# Designing a nanobody against a ribosomal subunit interface protein

The target is the ribosomal subunit interface protein from Candidatus Yanofskybacteria.

Target sequence, numbered from 1 along the chain: MKIIISTKNISLDGALEIFVQEKIGGLEKFIGKSSVVEARVEIGLPSKHHRSGMVYRAEVNLKAGGKLLRATCQHEDLRNAIVDVKNELQQQIKKFKEKRGR

Starting nanobody, also numbered straight along its chain rather than by an antibody scheme: QVQLQESGGGLVAAGGSLRLSCAASGNTSGIHRMGWYRQAPGKERELVASITIDGTTYYADSVKGRFTISRDNAKNTVYLAMASLKPEDTAVYYCAAAQRDYSPNPPNHTIIIAYWGQGTQVTVSS

The two are predicted to dock like this:
């Protein structure tokens, strides 16, 4: 699987890169395909600073089996936003396979 | 586009050693980090070790002191020396490379393209 990681208004350090690769890369086992599989990961702050607290956004667009699956989550903790997106995509993959399992 | 070829997996007794290799080919300019991930049945994929182009290493706590990552820049190859192997080290090991995209981007954006190899099986018998 190819993972494209784009950041907005944050620094991308090695630990964050690894975390994204672990969580999003782990979705490959649920896809179970050798066809072209690509994940586009966008993470960061949607806009520069507001009066309200910072809320991180994670979005993943996952190309699998000729379908595009998309999830977007927001959280005060960027790592939790990434986990939430991963969990949502995992459920979407499960539902997609159930519809095709007929 | 980057292609990764793993080798060196196999079956080994507990307490034994293996050395994994991964050669990168294709458009390798901009690769800033290479490393190894593993995935055992029923488990999430986890980092094992990574090494940056400047030689900075990172290890998972579960392998510190037993595994050593190294890089041969002339061959675009990364190695994982695994010693004191345990049955819990049994997994498919994936080579990974992270490539920076140096295309013109806004100042607050960074783009990384991550590639994986197809994996090599490591099995540690008790």

Every structure and every effect described here was computed; nothing was measured in a laboratory.

## The CDR3 strand along target residues 3 to 7

The first mutant carried two edits in the binder's CDR3, T110S and I113P. Together they were predicted to be strongly harmful compared with the starting design, which therefore stayed as the baseline. In the baseline, Thr110 paired backbone to backbone with the target's Thr7, and its backbone made another hydrogen bond to that residue. Ile113 packed against the target's Lys2 and Ile4. With both edits in place, the model found no binding arrangement it could trust. Proline is rigid and may have disturbed the strand around it, but the two edits were not separated, so neither can be blamed alone.

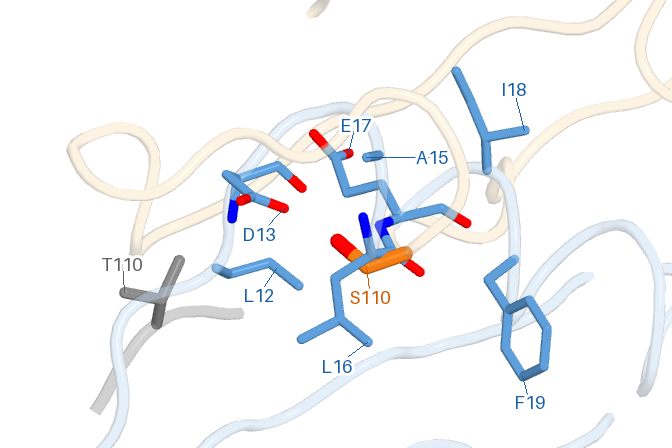
Close-up of T110S, laid onto the earlier design's pose, with the old side chain in gray, the new one in orange and target residues including Leu12, Glu17 and Ile18 in blue. The close-ups each come from a single predicted structure, whose polar contacts are dashed; the text counts only contacts that most of the models share.

The next mutant, I111V, also changed CDR3, and was predicted to be harmless, with almost no difference from the baseline. It was not carried forward. Ile111 had only brushed the target's Ile4, Ile5 and Ser6, while Val111 settled against Ser6. Valine is slightly smaller than isoleucine and just as greasy, which probably explains why so little changed.

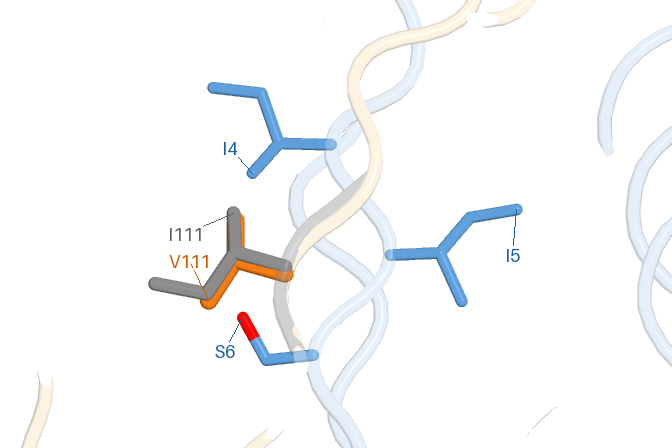
Close-up of I111V beside the target's Ile4, Ile5 and Ser6.

One position along, I112Y was predicted to be very harmful, and the baseline stood. Ile112 had paired through its backbone with the target's Ile5, while its side chain packed on Leu12. With tyrosine there, the predicted complex lost its certainty. The contacts give no firm reason: tyrosine is bulkier and more polar than isoleucine, but its ring can also pack against a leucine.

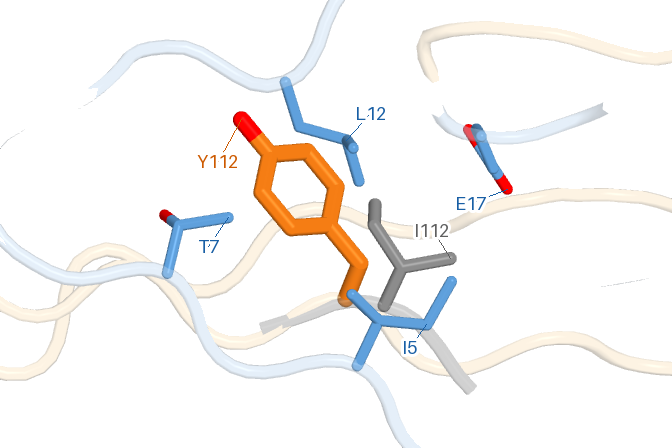
Close-up of I112Y with the target's Ile5, Thr7, Leu12 and Glu17.

## CDR1 and the target's Glu17

In CDR1, R33D was predicted to be severely harmful, so the baseline was kept. Arg33 had formed a salt bridge with the target's Glu17. Aspartate reverses the charge, and the model no longer settled on a dependable pose. The likely reason is simple: two negative side chains repel each other where a positive and a negative one had attracted.

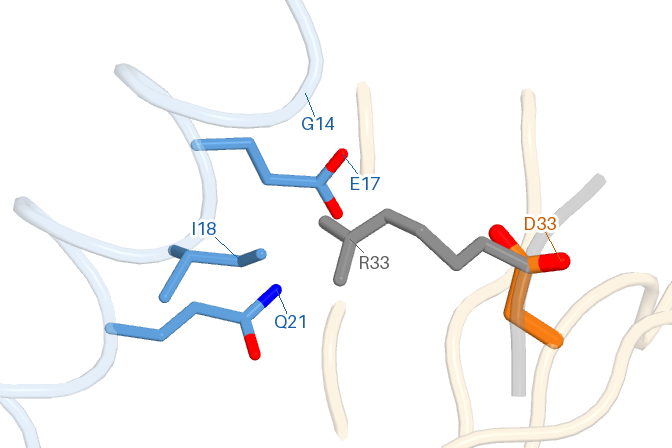
Close-up of R33D with the target's Gly14, Glu17, Ile18 and Gln21.

Its neighbor was edited next. H32F was predicted to be harmful, again by a wide margin, and was dropped. In the baseline, His32 made a hydrogen bond to the same Glu17. The phenylalanine side chain cannot form an ordinary hydrogen bond of that kind, and losing it may have contributed to the model's failure to place this mutant with confidence.

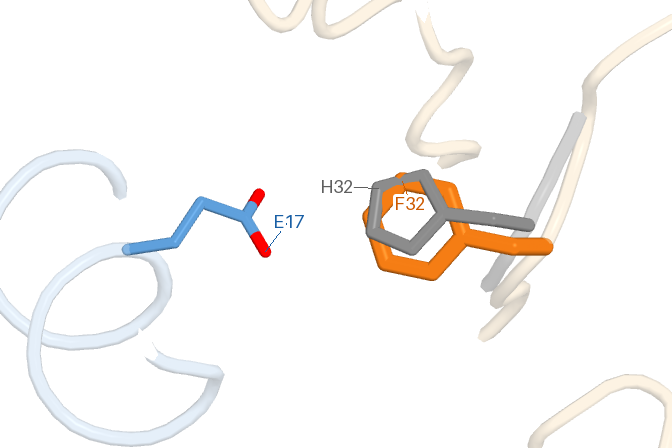
Close-up of H32F beside the target's Glu17.

## CDR3 beside Leu12 and Gln21

Back in CDR3, I112K was predicted to be strongly harmful, leaving the baseline as it was. This was the position where Ile112 packed on the target's Leu12 and paired through its backbone with Ile5. No reliable complex came out of the modelling with lysine there. A plausible reason is that a charged side chain is a poor replacement for a greasy one resting on leucine.

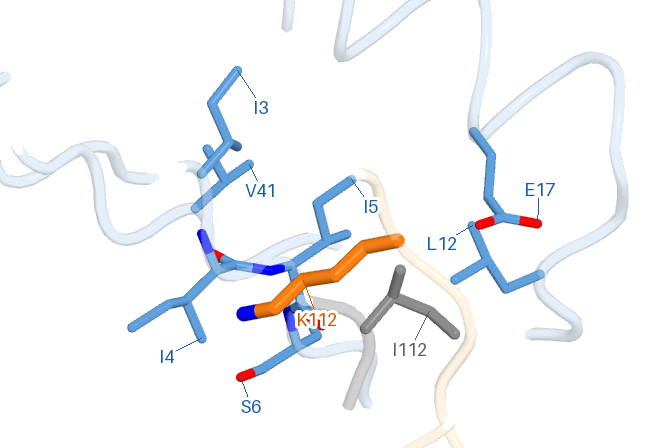
Close-up of I112K, laid onto the earlier design's pose, with target residues including Ile5, Leu12 and Glu17.

Two residues further on, A114D was predicted to be harmful on the same large scale, and it too was set aside. Ala114 had paired backbone to backbone with the target's Ile3 and packed on Gln21. Aspartate left the model without a convincing pose. Its negative charge may have fitted poorly in a spot previously filled by a small, uncharged side chain.

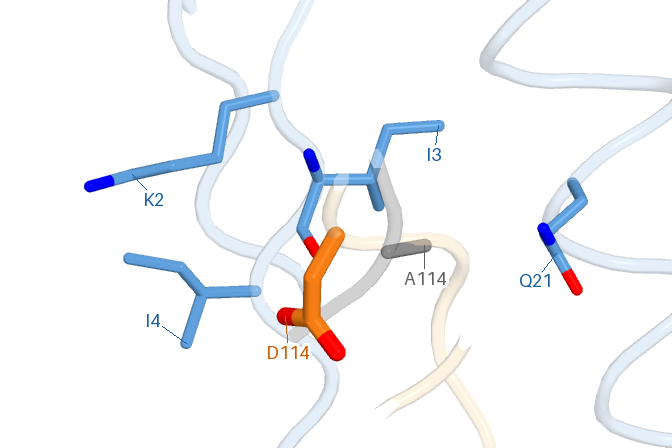
Close-up of A114D, laid onto the earlier design's pose, with the target's Lys2, Ile3, Ile4 and Gln21.

## The CDR1 pair, His32 and Arg33

R33I returned to CDR1 and was predicted to be very harmful, so the baseline did not move. Isoleucine has no charge and could not keep the salt bridge that Arg33 made with the target's Glu17. As with aspartate at this position, confidence in the complex vanished, which suggests that losing the positive charge may be enough to do damage, even without adding a negative one.

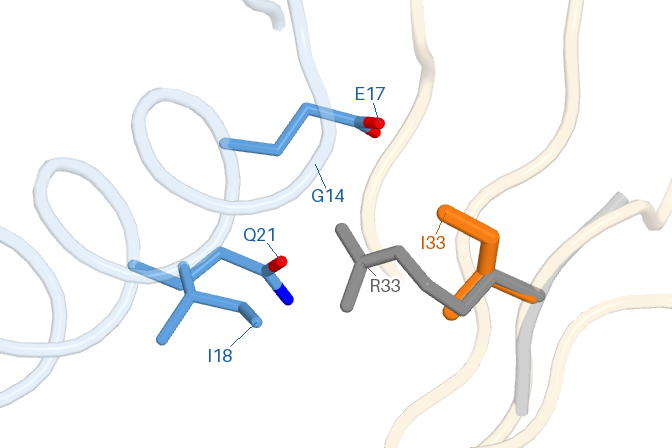
Close-up of R33I, laid onto the earlier design's pose, with the target's Gly14, Glu17, Ile18 and Gln21.

Both CDR1 residues changed in the following mutant, H32F with R33S. The pair was predicted to be severely harmful and was not kept. The baseline's hydrogen bond from His32 and salt bridge from Arg33 both ended on Glu17, and neither new side chain carries a charge to answer it. The modelled pose was again too uncertain to read, and the pair does not show how much each edit contributed.

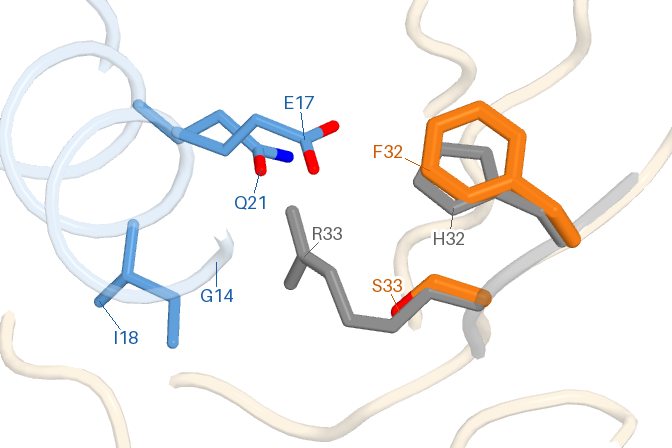
Close-up of R33S and H32F, laid onto the earlier design's pose, with the target's Gly14, Glu17, Ile18 and Gln21.

## Position 114 and CDR2

At CDR3 position 114, A114E was predicted to be strongly harmful, and the baseline remained in place. Glutamate is longer than aspartate but has the same negative charge, and it likewise gave no pose worth trusting in place of alanine's contacts with the target's Ile3 and Gln21. Charge is the feature the two acids share, so it is the likelier problem, though size may matter as well.

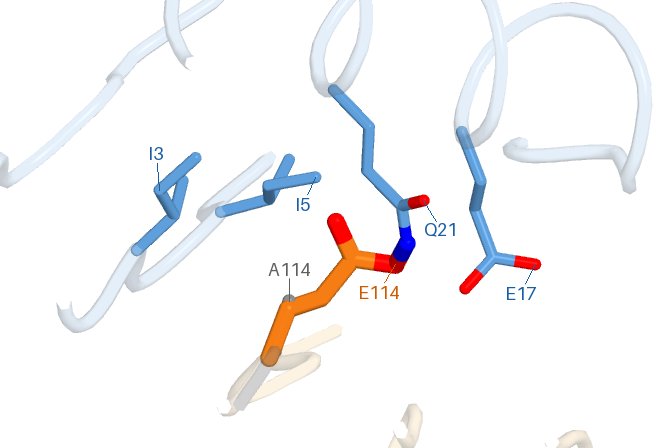
Close-up of A114E with the target's Ile3, Ile5, Glu17 and Gln21.

The next mutant combined Y58E in CDR2 with A114T in CDR3. The pair was predicted to be helpful, by a clear margin, and became the new baseline. Tyr58 had made no steady contact with the target, and Glu58 did little more than graze Ile18. Thr114 kept alanine's backbone pairing with Ile3 and its packing on Gln21, and added a hydrogen bond to Gln21. Meanwhile, the binder's Tyr37 lost its own hydrogen bond to that glutamine. Threonine's polar but uncharged side chain may suit this spot, but the edits arrived together and the gain cannot be assigned to either one.

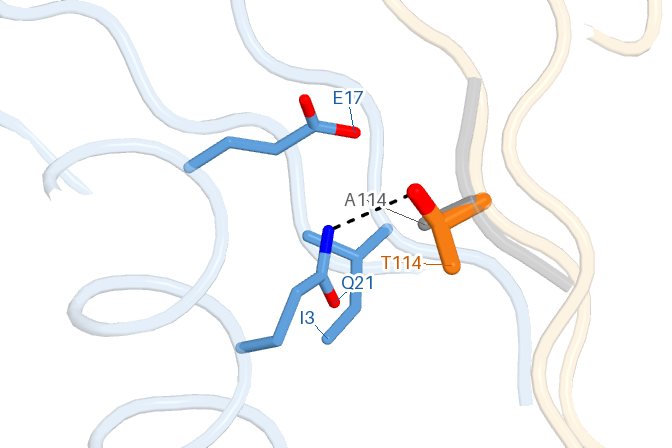
Close-up of A114T with the target's Ile3, Glu17 and Gln21.

## The CDR3 strand and the Leu12 loop

On this new baseline, T110R was predicted to be harmful, plainly though not drastically, and was not adopted. Thr110 and Arg110 showed the same contacts: backbone pairing with the target's Thr7 and a further hydrogen bond from the binder's backbone to that residue. The listed contacts therefore do not explain the loss.

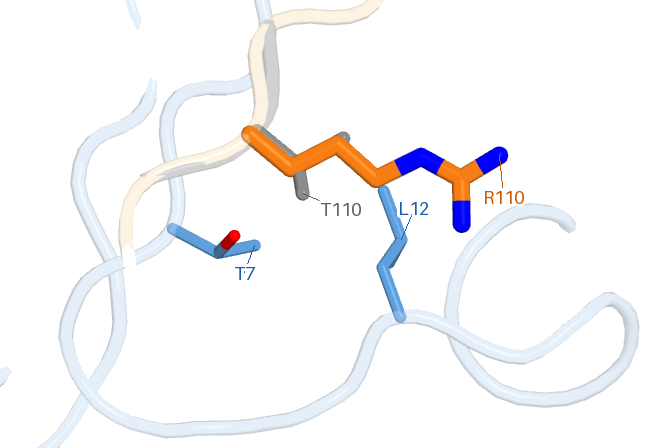
Close-up of T110R beside the target's Thr7 and Leu12.

I112T was also predicted to be harmful, to a moderate degree, and the baseline held. Thr112 kept the backbone pairing with the target's Ile5 but lost the packing on Leu12. Elsewhere, Ile111 no longer packed on Ser6, and Trp116 lost its backbone pairing and packing with Met1. Threonine is smaller and more polar than isoleucine, so it probably covered the leucine less well.

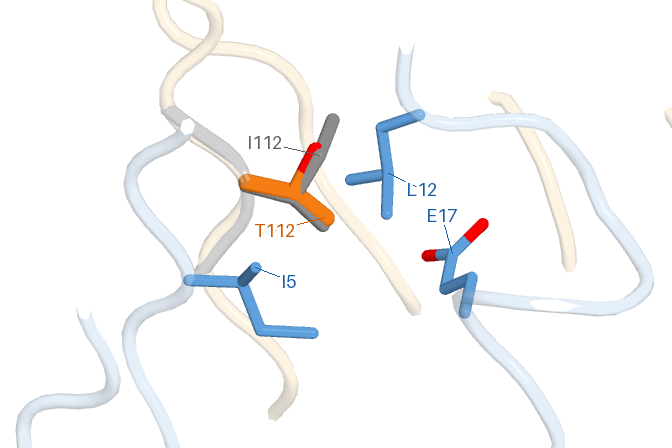
Close-up of I112T with the target's Ile5, Leu12 and Glu17.

I112Y then came up again, this time on the baseline carrying Glu58 and Thr114. Here it was predicted to be helpful, clearly so, and it was carried forward. Tyr112 kept both the backbone pairing with Ile5 and the packing on Leu12, while the binder shifted on the target. Arg33 now made a hydrogen bond to the backbone of Leu12 and packed on Asp13, and Tyr37 moved from Gln21 and Glu22 to Gly14. His32 lost its hydrogen bond to Glu17. The new contacts around the Leu12 loop may account for the gain. Why the same edit failed on the starting design is not clear from the contacts, but its effect evidently depended on the rest of the binder.

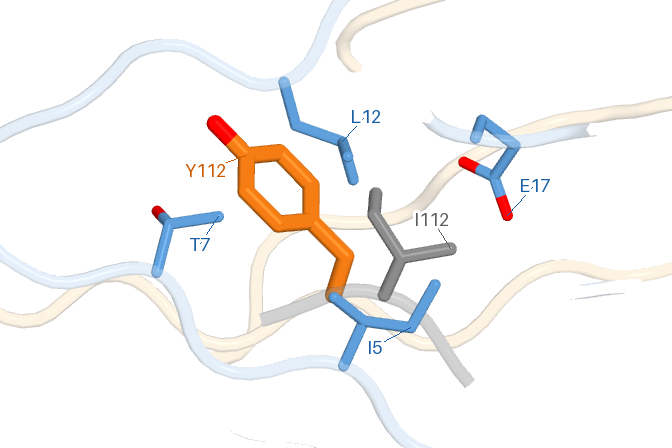
Close-up of I112Y with the target's Ile5, Thr7, Leu12 and Glu17.

The following mutant paired T110S with Y112M, and was predicted to be very harmful, so the baseline kept Thr110 and Tyr112. Locally, little seemed wrong. Ser110 kept its pairing with the target's Thr7 and gained a second hydrogen bond through its backbone, while Met112 still paired with Ile5 and packed on Ile5, Leu12 and Glu17. But the binder shifted again: Arg33 lost its contacts with Leu12 and Asp13, and Tyr37 returned to Gln21 and Glu22. Losing the loop contacts may have mattered, though the size of the drop is not fully explained, and the two edits were not tested apart.

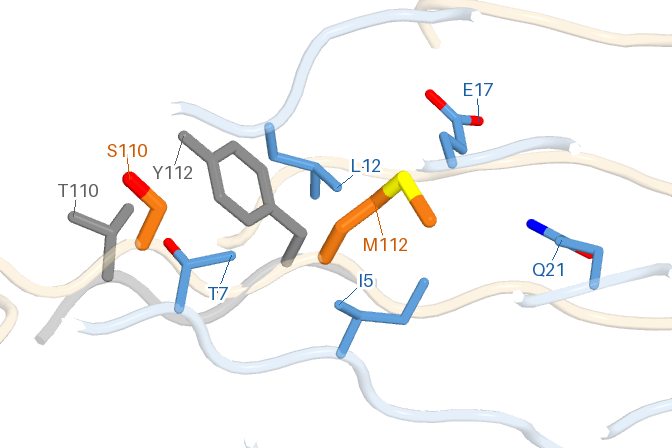
Close-up of Y112M and T110S with the target's Ile5, Thr7, Leu12, Glu17 and Gln21.

## CDR3 beside Glu17 and Ser6

At the start of CDR3, A98T was predicted to be helpful, a clear step up, and it joined the baseline. Ala98 had barely met the target's Glu17, whereas Thr98 made a hydrogen bond to it. The likely reason is that threonine has a hydroxyl group to offer the glutamate and alanine has none.

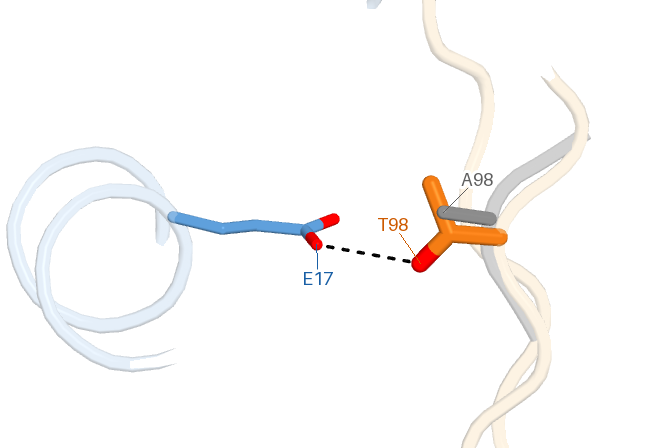
Close-up of A98T beside the target's Glu17.

I111Y was predicted to be harmful, to a moderate degree, and the baseline was left unchanged. Ile111 had touched Ile4, Ile5 and Ser6 only lightly, and Tyr111 packed on Ser6. That looks like a gain, so the contacts do not explain the result; tyrosine's extra bulk is one possible cause.

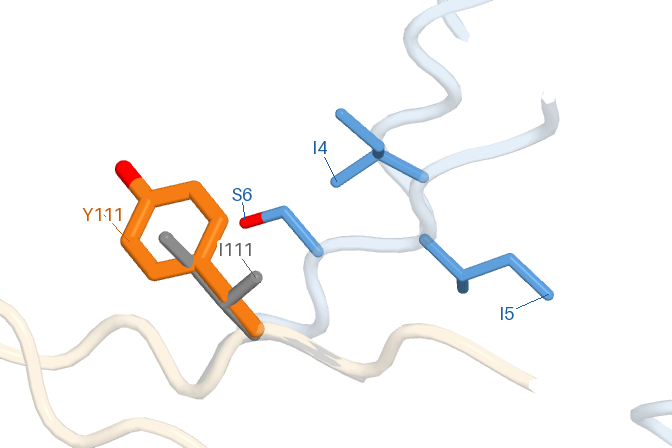
Close-up of I111Y with the target's Ile4, Ile5 and Ser6.

## The assembled interface

The best design overall was the baseline with Y58E, A98T, I112Y and A114T. It was predicted to be far better than the starting design, with a confidently modelled interface.

Final nanobody sequence: QVQLQESGGGLVAAGGSLRLSCAASGNTSGIHRMGWYRQAPGKERELVASITIDGTTEYADSVKGRFTISRDNAKNTVYLAMASLKPEDTAVYYCAATQRDYSPNPPNHTIYITYWGQGTQVTVSS

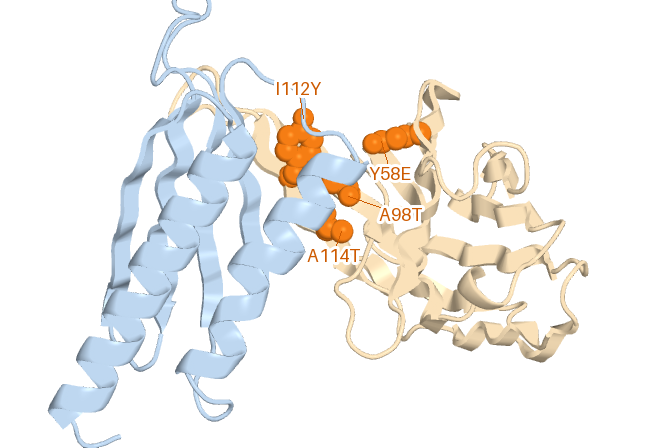
The whole final complex, with the target in pale blue, the binder in pale orange and the side chains that differ from the start shown as orange spheres.

## What this target wants from a binder

The predictions favor a binder that answers the target's Glu17. In the final model, Arg33 forms a salt bridge with it, and Thr98 and Thr114 each make a hydrogen bond to it. Position 33 calls for a positive side chain: aspartate and isoleucine both failed there, as did serine alongside H32F. His32 is less clear-cut. H32F failed on the starting design, yet the histidine's own bond to Glu17 later disappeared in a better mutant.

CDR3 should lie along the target's strand, with the backbones of residues 110 and 112 pairing with Thr7 and Ile5. Threonine is the safest choice at 110, since arginine was worse and serine appeared only in failed pairs. Position 112 needs a side chain that covers Leu12. Tyrosine did this best, but only once Glu58 and Thr114 were present; lysine and threonine were worse, and methionine failed alongside T110S. At 111, a modest greasy side chain is enough, and tyrosine is best avoided. Proline at 113 is a risk, though it was tested only together with T110S.

Position 114 favors a small, uncharged side chain. Threonine was part of a successful pair, while both acids failed. Its partner, Glu58, ends up making hydrogen bonds to the backbone of Gly14 and Ala15, despite sitting near the negative Asp13, but its separate contribution is unknown.

The framework was never edited, so its role is read from the final model alone. Glu44 and Arg45 form salt bridges with Lys23 and Glu22, while Tyr37, Leu47 and Trp116 pack along the stretch from Gly14 to Gln21. Keeping those residues, matching charges around Glu17 and keeping acids away from positions 33 and 114 is what the predictions favor.